User: Which surface does this minibinder cover on its target, the bacterial galactitol-specific phosphotransferase enzyme IIB component?

Target: MKTYKILVSCGSGIATSTVIANRVKKLCEDNEIDVSIKQVKIVEVEKLAPDYDLIVSSTRVPNTVKTPSIFAISYLTGVNQEATDKEVVSKLKHIVEK

Starting binder: SSFREREFELVYRRGKRILRKARRGEPWSKYEAAAVVKDFAWNPADNPKGMKLVEELIAAIRAAQ

Modelled complex:
């Protein structure tokens, strides 16, 4: 089975990407999607993005990045997490079906 | 100062007020705090003052949950 590559990123002053990575990993496990997650700072995303299938970030990903991305600040605040879960699962299923 | 700088200052002061209330045990809204966090996380990624406030507000929100 194919392993999908996910970038998880946070803002330059926040070392909180592990919270996001753990939630994404749980969602992928629950949906039987094999993933490889790399945690990076937002400044590294632009150069790495072409090699990845999805970006999940606590900050805005630059518009120059073509890889699908999700703004996941809700995982850090704990406010409206369910909406972000639905976005992640929806984008992952779309990517899997390509 | 530019228009964007004035917007930054207004949101920043709102966030500082919320954080002050949280630290004093005064009533505050987690939803308002989350909105401030969202605004900074979306817009001013390169501003160290804003990012420090985001970290502090997130910690306050999570402690209150």
């Amino acid at each position: 089975m194919k392993t999908y590559k996910i970038l998880v990123s946070c803002g330059s002053g926040i070392a909180t990407s592990t919270v996001i990575a753990n939630r994404v990993k749980k969602l992928c496990e629950d949906n039987e999607i094999d993933v490889s997650i790399k945690q990076v700072k937002i400044v590294e995303v632009e150069k790495l993005a072409p090699d990845y299938d999805l970006i999940v970030s606590s900050t805005r990903v630059p518009n120059t990045v073509k890889t699908p991305s999700i703004f996941a600040i809700s995982y850090l605040t704990g406010v409206n997490q369910e909406a972000t879960d639905k976005e992640v699962v929806s984008k992952l299923k779309h990517i899997v079906e390509k | 100062s530019s228009f964007r700088e004035r917007e930054f200052e207004l949101v920043y002061r709102r966030g500082k007020r919320i954080l002050r209330k949280a630290r004093r045990g005064e009533p505050w809204s987690k939803y308002e705090a989350a909105a401030v966090v969202k605004d900074f996380a979306w817009n001013p990624a390169d501003n160290p003052k804003g990012m420090k406030l985001v970290e502090e507000l997130i910690a306050a929100i999570r402690a209150a949950q």

Expert: It covers a largely nonpolar patch formed by the target's Phe71, Ile73, Leu76, Thr77 and Val79, with Ile14 and Arg60 on neighbouring loops. The binder's second and third helices lie against it. All structures and binding effects here are computed rather than measured.

User: The starting binder is our reference until a mutant outranks it. Its Glu56, in the third helix, has no steady target contact. Characterise the effect of E56Q on binding.

Expert: Neutral: predicted binding is essentially unaltered, so the reference stays. Gln56 also stays clear of the target, which probably explains why removing the charge matters little.

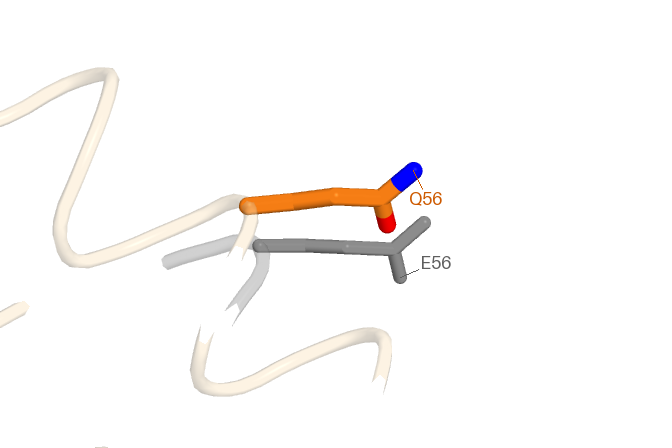
E56Q, with no target residue close enough to draw; close-ups show old side chains in gray, new ones in orange and target residues in blue. The close-ups each come from a single predicted structure, whose polar contacts are dashed; the text counts only contacts that most of the models share.

User: The binder's loop residues Ala45 and Asn47, and Ala59 in its third helix, make no lasting contact with the target. Do A45S, N47M and A59V together cost us anything?

Expert: No, the mutant gains predicted binding and becomes the reference. Met47 grazes the target's Thr59, while Ser45 and Val59 make no steady contact. So light a touch hardly explains the gain, and no single change can take the credit.

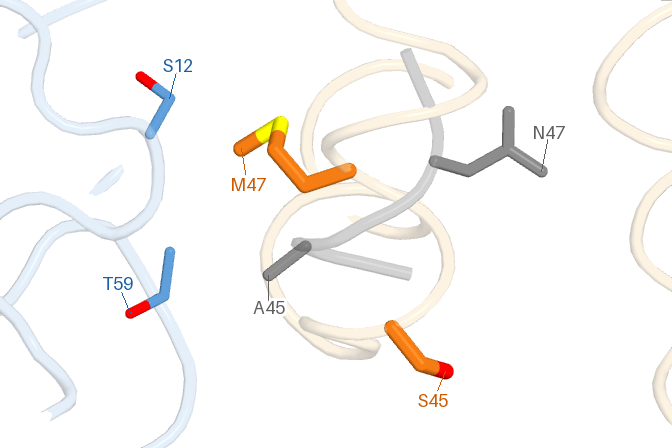
N47M and A45S near the target's Ser12 and Thr59, with the old binder laid onto the new pose.

User: Binder Pro44, in the same loop, brushes the target's Arg60, and Ile61, in the third helix, rests on the target's Thr77. Would P44F with I61L make the binder better?

Expert: Probably, yes: it is predicted to bind better, and both changes join the reference. Phe44 has no steady contact, and Leu61 still rests on Thr77. The binder's Ser45 now meets the target's Thr59, while its Arg62 loses a hydrogen bond to the backbone of target Leu76. Removing proline may let the loop settle, or leucine may suit the helix better than a beta-branched isoleucine; the effects cannot be separated.

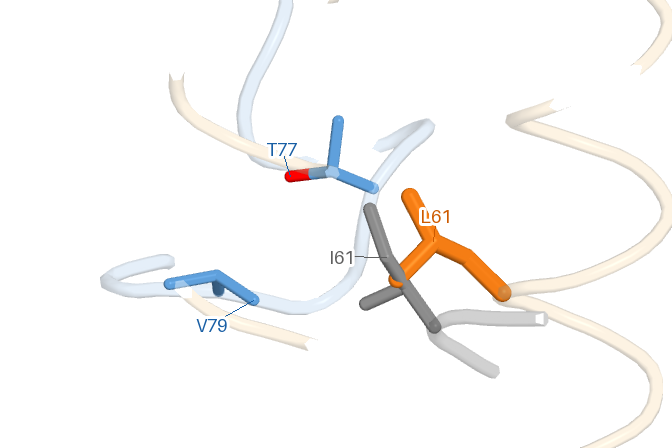
I61L beside the target's Thr77 and Val79.

User: Glu26 sits in a binder loop, out of contact with the target. If E26R were made, would you call the result a stronger or weaker binder?

Expert: Neither; it is computed to be comparable, and the reference stands. Arg26 does not engage the target either. Elsewhere, binder Arg62 forms hydrogen bonds to the backbone of target Tyr75 and Leu76, without apparent benefit.

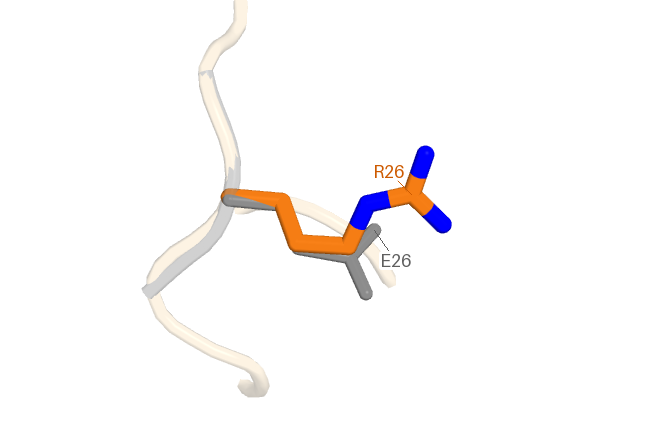
E26R, with no target residue near enough to be drawn.

User: Ala34, in the binder's second helix, sits against the target's Thr77 and Val79, and Arg62, in the third, now lies on the target's Val19. Compared with the reference, does the A34S and R62H mutant have improved binding?

Expert: No, predicted binding declines, and both changes are dropped. Ser34 keeps Val79 but loses Thr77, and His62 has no steady contact. A hydroxyl may be unwelcome in that snug spot, and histidine lacks arginine's reach; either could be responsible.

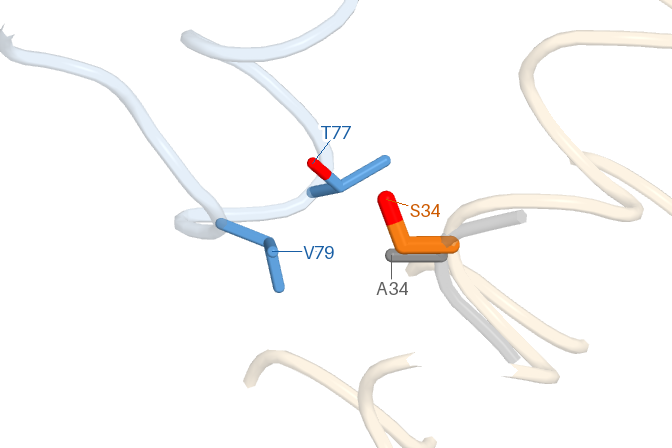
A34S next to the target's Thr77 and Val79.

User: Phe40, in the binder's second helix, has no stable contact with the target. Characterise the effect of F40L.

Expert: Favourable: modelled binding improves, and Leu40 enters the reference. It makes no steady target contact either, so the contacts do not explain the gain. Leucine might improve the binder's own packing beside the binding face.

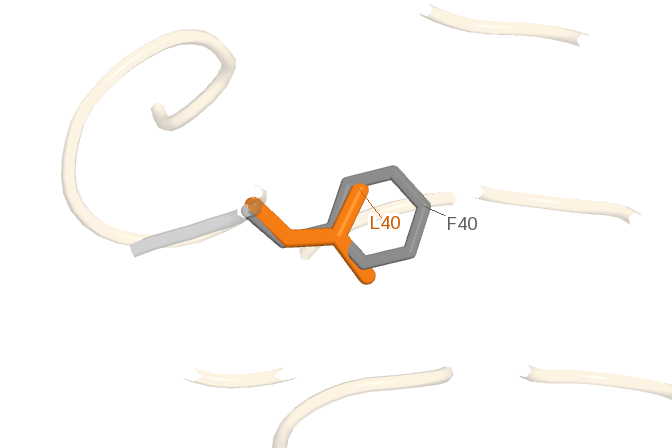
F40L, with no target residue within drawing range.

User: Lys38, in the binder's second helix, lies across the target's Phe71 and Ile73. Does K38R cost us anything?

Expert: No cost; predicted binding holds, though without a gain the reference keeps lysine. Arg38 covers the same residues, plausibly because both side chains offer a long hydrocarbon stem. Meanwhile, binder Met51 moves from the target's Ile14 to Gly11, and binder Glu55 meets the target's Ser12.

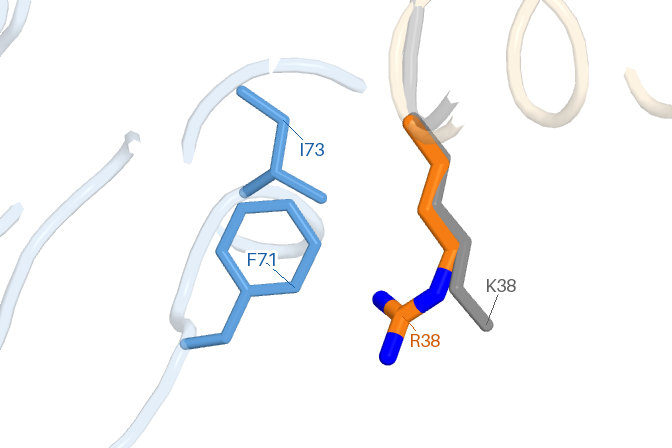
K38R against the target's Phe71 and Ile73.

User: In the binder's third helix, Ile58 presses on the target's Leu76, and Leu61 on its Thr77. Would I58F with L61S make the binder better?

Expert: Probably not; it looks worse in the prediction and is set aside. Phe58 reaches the target's Thr16 and Val19 as well as Leu76, but Ser61 lets go of Thr77. Binder Arg62 loses Val19, Met51 trades Ile14 for Gly11, and Lys30 picks up the target's Val79. Losing leucine's nonpolar bulk may outweigh the added contacts, although the phenylalanine could itself be crowding the interface.

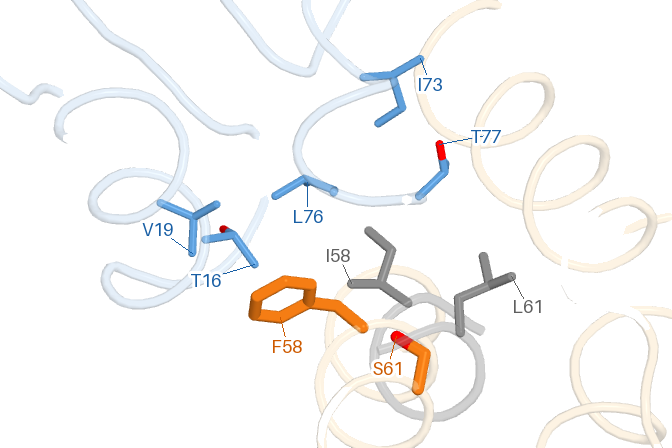
I58F and L61S with the target's Thr16, Val19, Ile73, Leu76 and Thr77.

User: Binder Ala34 touches the target's Thr77 and Val79, Trp42 in the second helix leans on its Arg60 and Phe71, and Ile58 meets its Leu76. With A34L, W42E and I58Y, is the result a stronger or weaker binder?

Expert: Much weaker by prediction, so none is kept. The binder cannot be placed with confidence, leaving no new contacts to interpret. Overfilling positions 34 and 58, or replacing a broad aromatic ring with a carboxylate, could each spoil the fit.

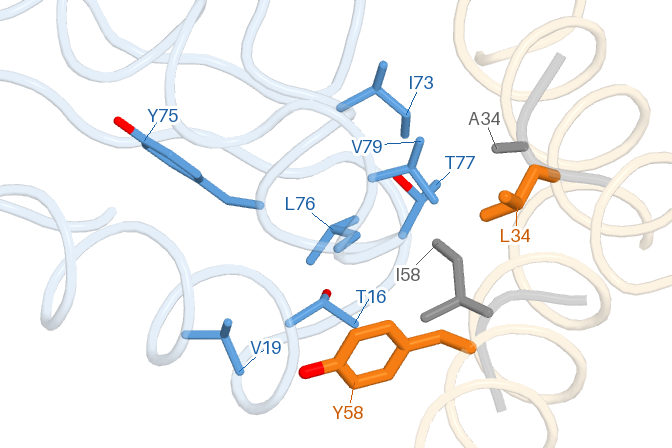
I58Y and A34L, with target residues including Val19, Leu76, Thr77 and Val79.

User: Asn43, at the end of the binder's second helix, skims the target's Arg60, and Leu61 rests on the target's Thr77. Does the N43A and L61E mutant improve on the reference?

Expert: No, predicted binding declines sharply, and the mutant is discarded. Ala43 has no steady contact, and Glu61 only grazes the target's Leu76 and Thr77. Binder Met51 and Arg62 also come away from Ile14 and Val19. A charge where leucine had packed is the likelier cause, though N43A may contribute.

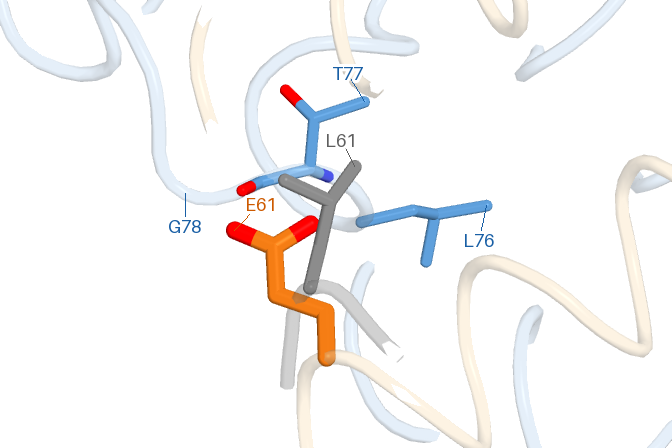
L61E near the target's Leu76, Thr77 and Gly78.

User: Tyr31, in the binder's second helix, lies on the target's Val79. Characterise the effect of Y31I.

Expert: Neutral: computed binding is about the same, and the reference retains tyrosine. Ile31 no longer holds Val79, which suggests that this contact contributes little.

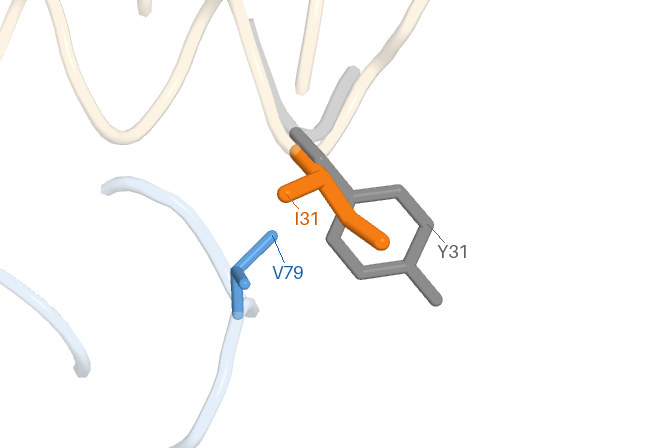
Y31I and the target's Val79.

User: Binder Tyr31 touches Val79, Ala41 in the second helix sits against the target's Phe71 and Ile73, and Ile58 meets Leu76. Do Y31M, A41N and I58V cost us anything?

Expert: Yes, some predicted binding is lost, so the reference stays. Met31 and Val58 keep their partners, Asn41 adds the target's Thr59, and binder Met51 loses Ile14. Since position 31 tolerates isoleucine, suspicion falls on the polar amide against a nonpolar patch or the smaller valine on Leu76, but neither is isolated.

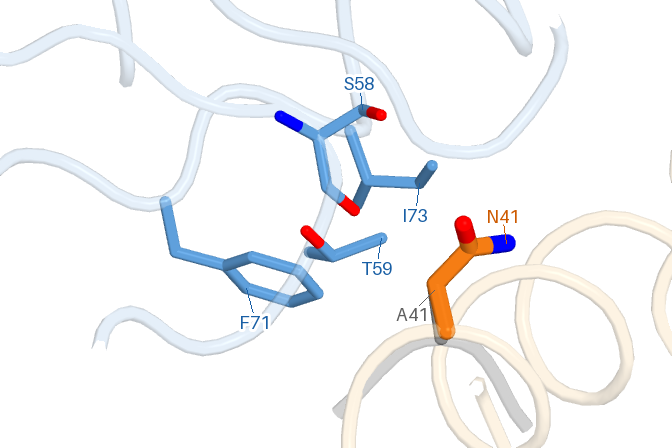
A41N among the target's Ser58, Thr59, Phe71 and Ile73.

User: In the binder's third helix, Met51 contacts the target's Ile14, while Arg62 lies on its Val19 and now hydrogen-bonds to the backbone of its Tyr75. Would M51K with R62E make the binder better?

Expert: Probably not; the modelled binding looks worse, and neither change is kept. Lys51 only brushes the target's Gly11, Glu62 has no steady contact, and binder Ser45 loses Thr59. Glutamate cannot donate arginine's hydrogen bond, and a charged lysine is a poorer partner for isoleucine, so both may play a part.

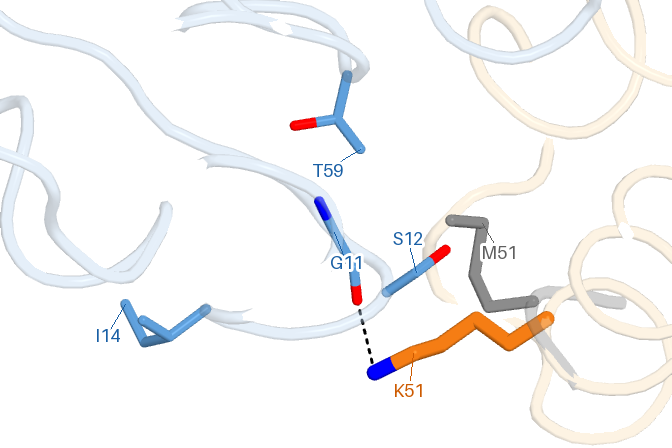
M51K near the target's Gly11, Ser12, Ile14 and Thr59.

User: Binder Trp42 leans on the target's Arg60 and Phe71. If W42K alone were made, would you call the result stronger or weaker?

Expert: Weaker, as predicted, so tryptophan stays. Lys42 keeps Phe71 but loses Arg60, while binder Ser45 and Met51 part from Thr59 and Ile14. A broad indole ring can pack against both arginine and phenylalanine, whereas lysine is narrow and shares arginine's charge. That probably accounts for the loss.

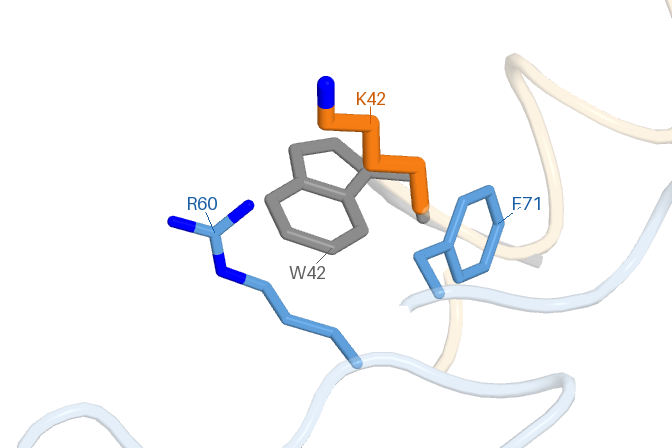
W42K beside the target's Arg60 and Phe71.

User: Binder Arg62 engages the target's Val19 and the backbone of Tyr75. Compared with the reference, does R62K improve binding?

Expert: No, predicted binding is on a par, and arginine remains. Lys62 lightly touches the target's Val19 and Leu76 without the hydrogen bond. Binder Met51 shifts from Ile14 to Gly11, and Glu55 meets Ser12. The hydrogen bond thus seems dispensable, and a long, positive side chain may be enough.

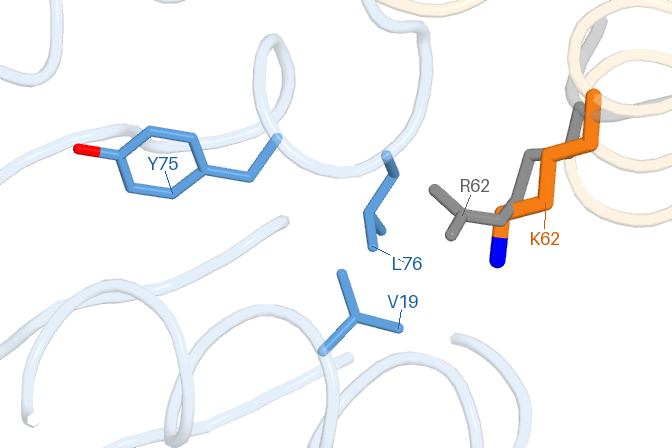
R62K with the target's Val19, Tyr75 and Leu76.

User: Binder Lys38 covers the target's Phe71 and Ile73, Glu55 in the third helix brushes its Gly13, and Leu61 rests on its Thr77. Characterise the effect of K38F, E55R and L61K.

Expert: Strongly unfavourable: predicted binding suffers badly, and the reference stands. Phe38 and Lys61 keep their partners and Arg55 grazes the target's Ser12, but the binder shifts position, with Met51 and Arg62 losing Ile14 and Val19. A charge at position 61 is again a suspect, though the other changes could share the blame.

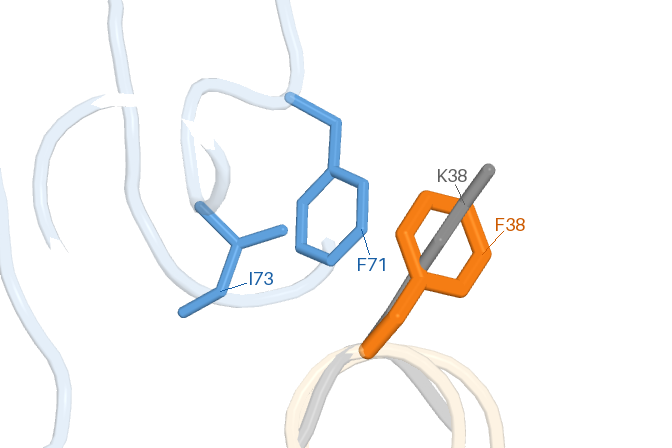
K38F against the target's Phe71 and Ile73.

User: Which design comes out best overall?

Expert: The reference carrying F40L, P44F, A45S, N47M, A59V and I61L. It is predicted to bind far better than the start, with a confidently modelled interface.

Final binder: SSFREREFELVYRRGKRILRKARRGEPWSKYEAAAVVKDLAWNFSDMPKGMKLVEELIVALRAAQ

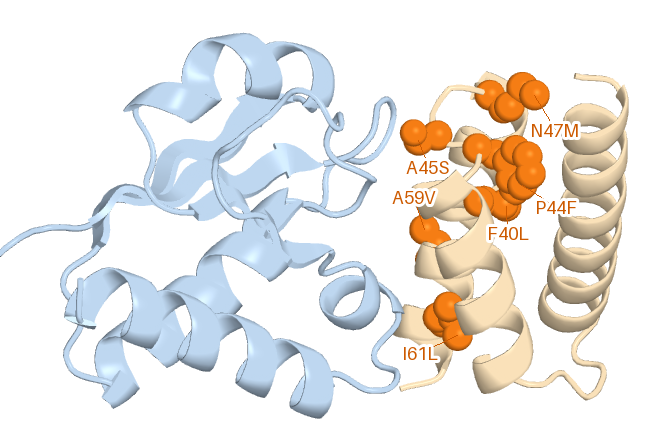
The final complex, with the target in pale blue, the binder in pale orange and side chains that differ from the start as orange spheres.

User: What does this target want from a binder?

Expert: The predictions favour a close, largely nonpolar fit. The binder's Ala34, Val37 and Ala41 nestle against the target's stretch from Phe71 to Val79, with Ile58 on Leu76 and Leu61 on Thr77. Trp42 spans the target's Arg60 and Phe71, and a single change supports its importance. Positions 38 and 62 accept lysine or arginine. Position 31 looks forgiving, and Met51 can leave the target's Ile14 without predicted cost. Positions off the interface deserve attention too, as Leu40 shows.

The predictions argue against lysine at 42. They also disfavour polar or charged residues at 61, histidine or glutamate at 62, and the replacements tried for Ala34, Ala41 and Ile58, although each of those verdicts rests on combined changes.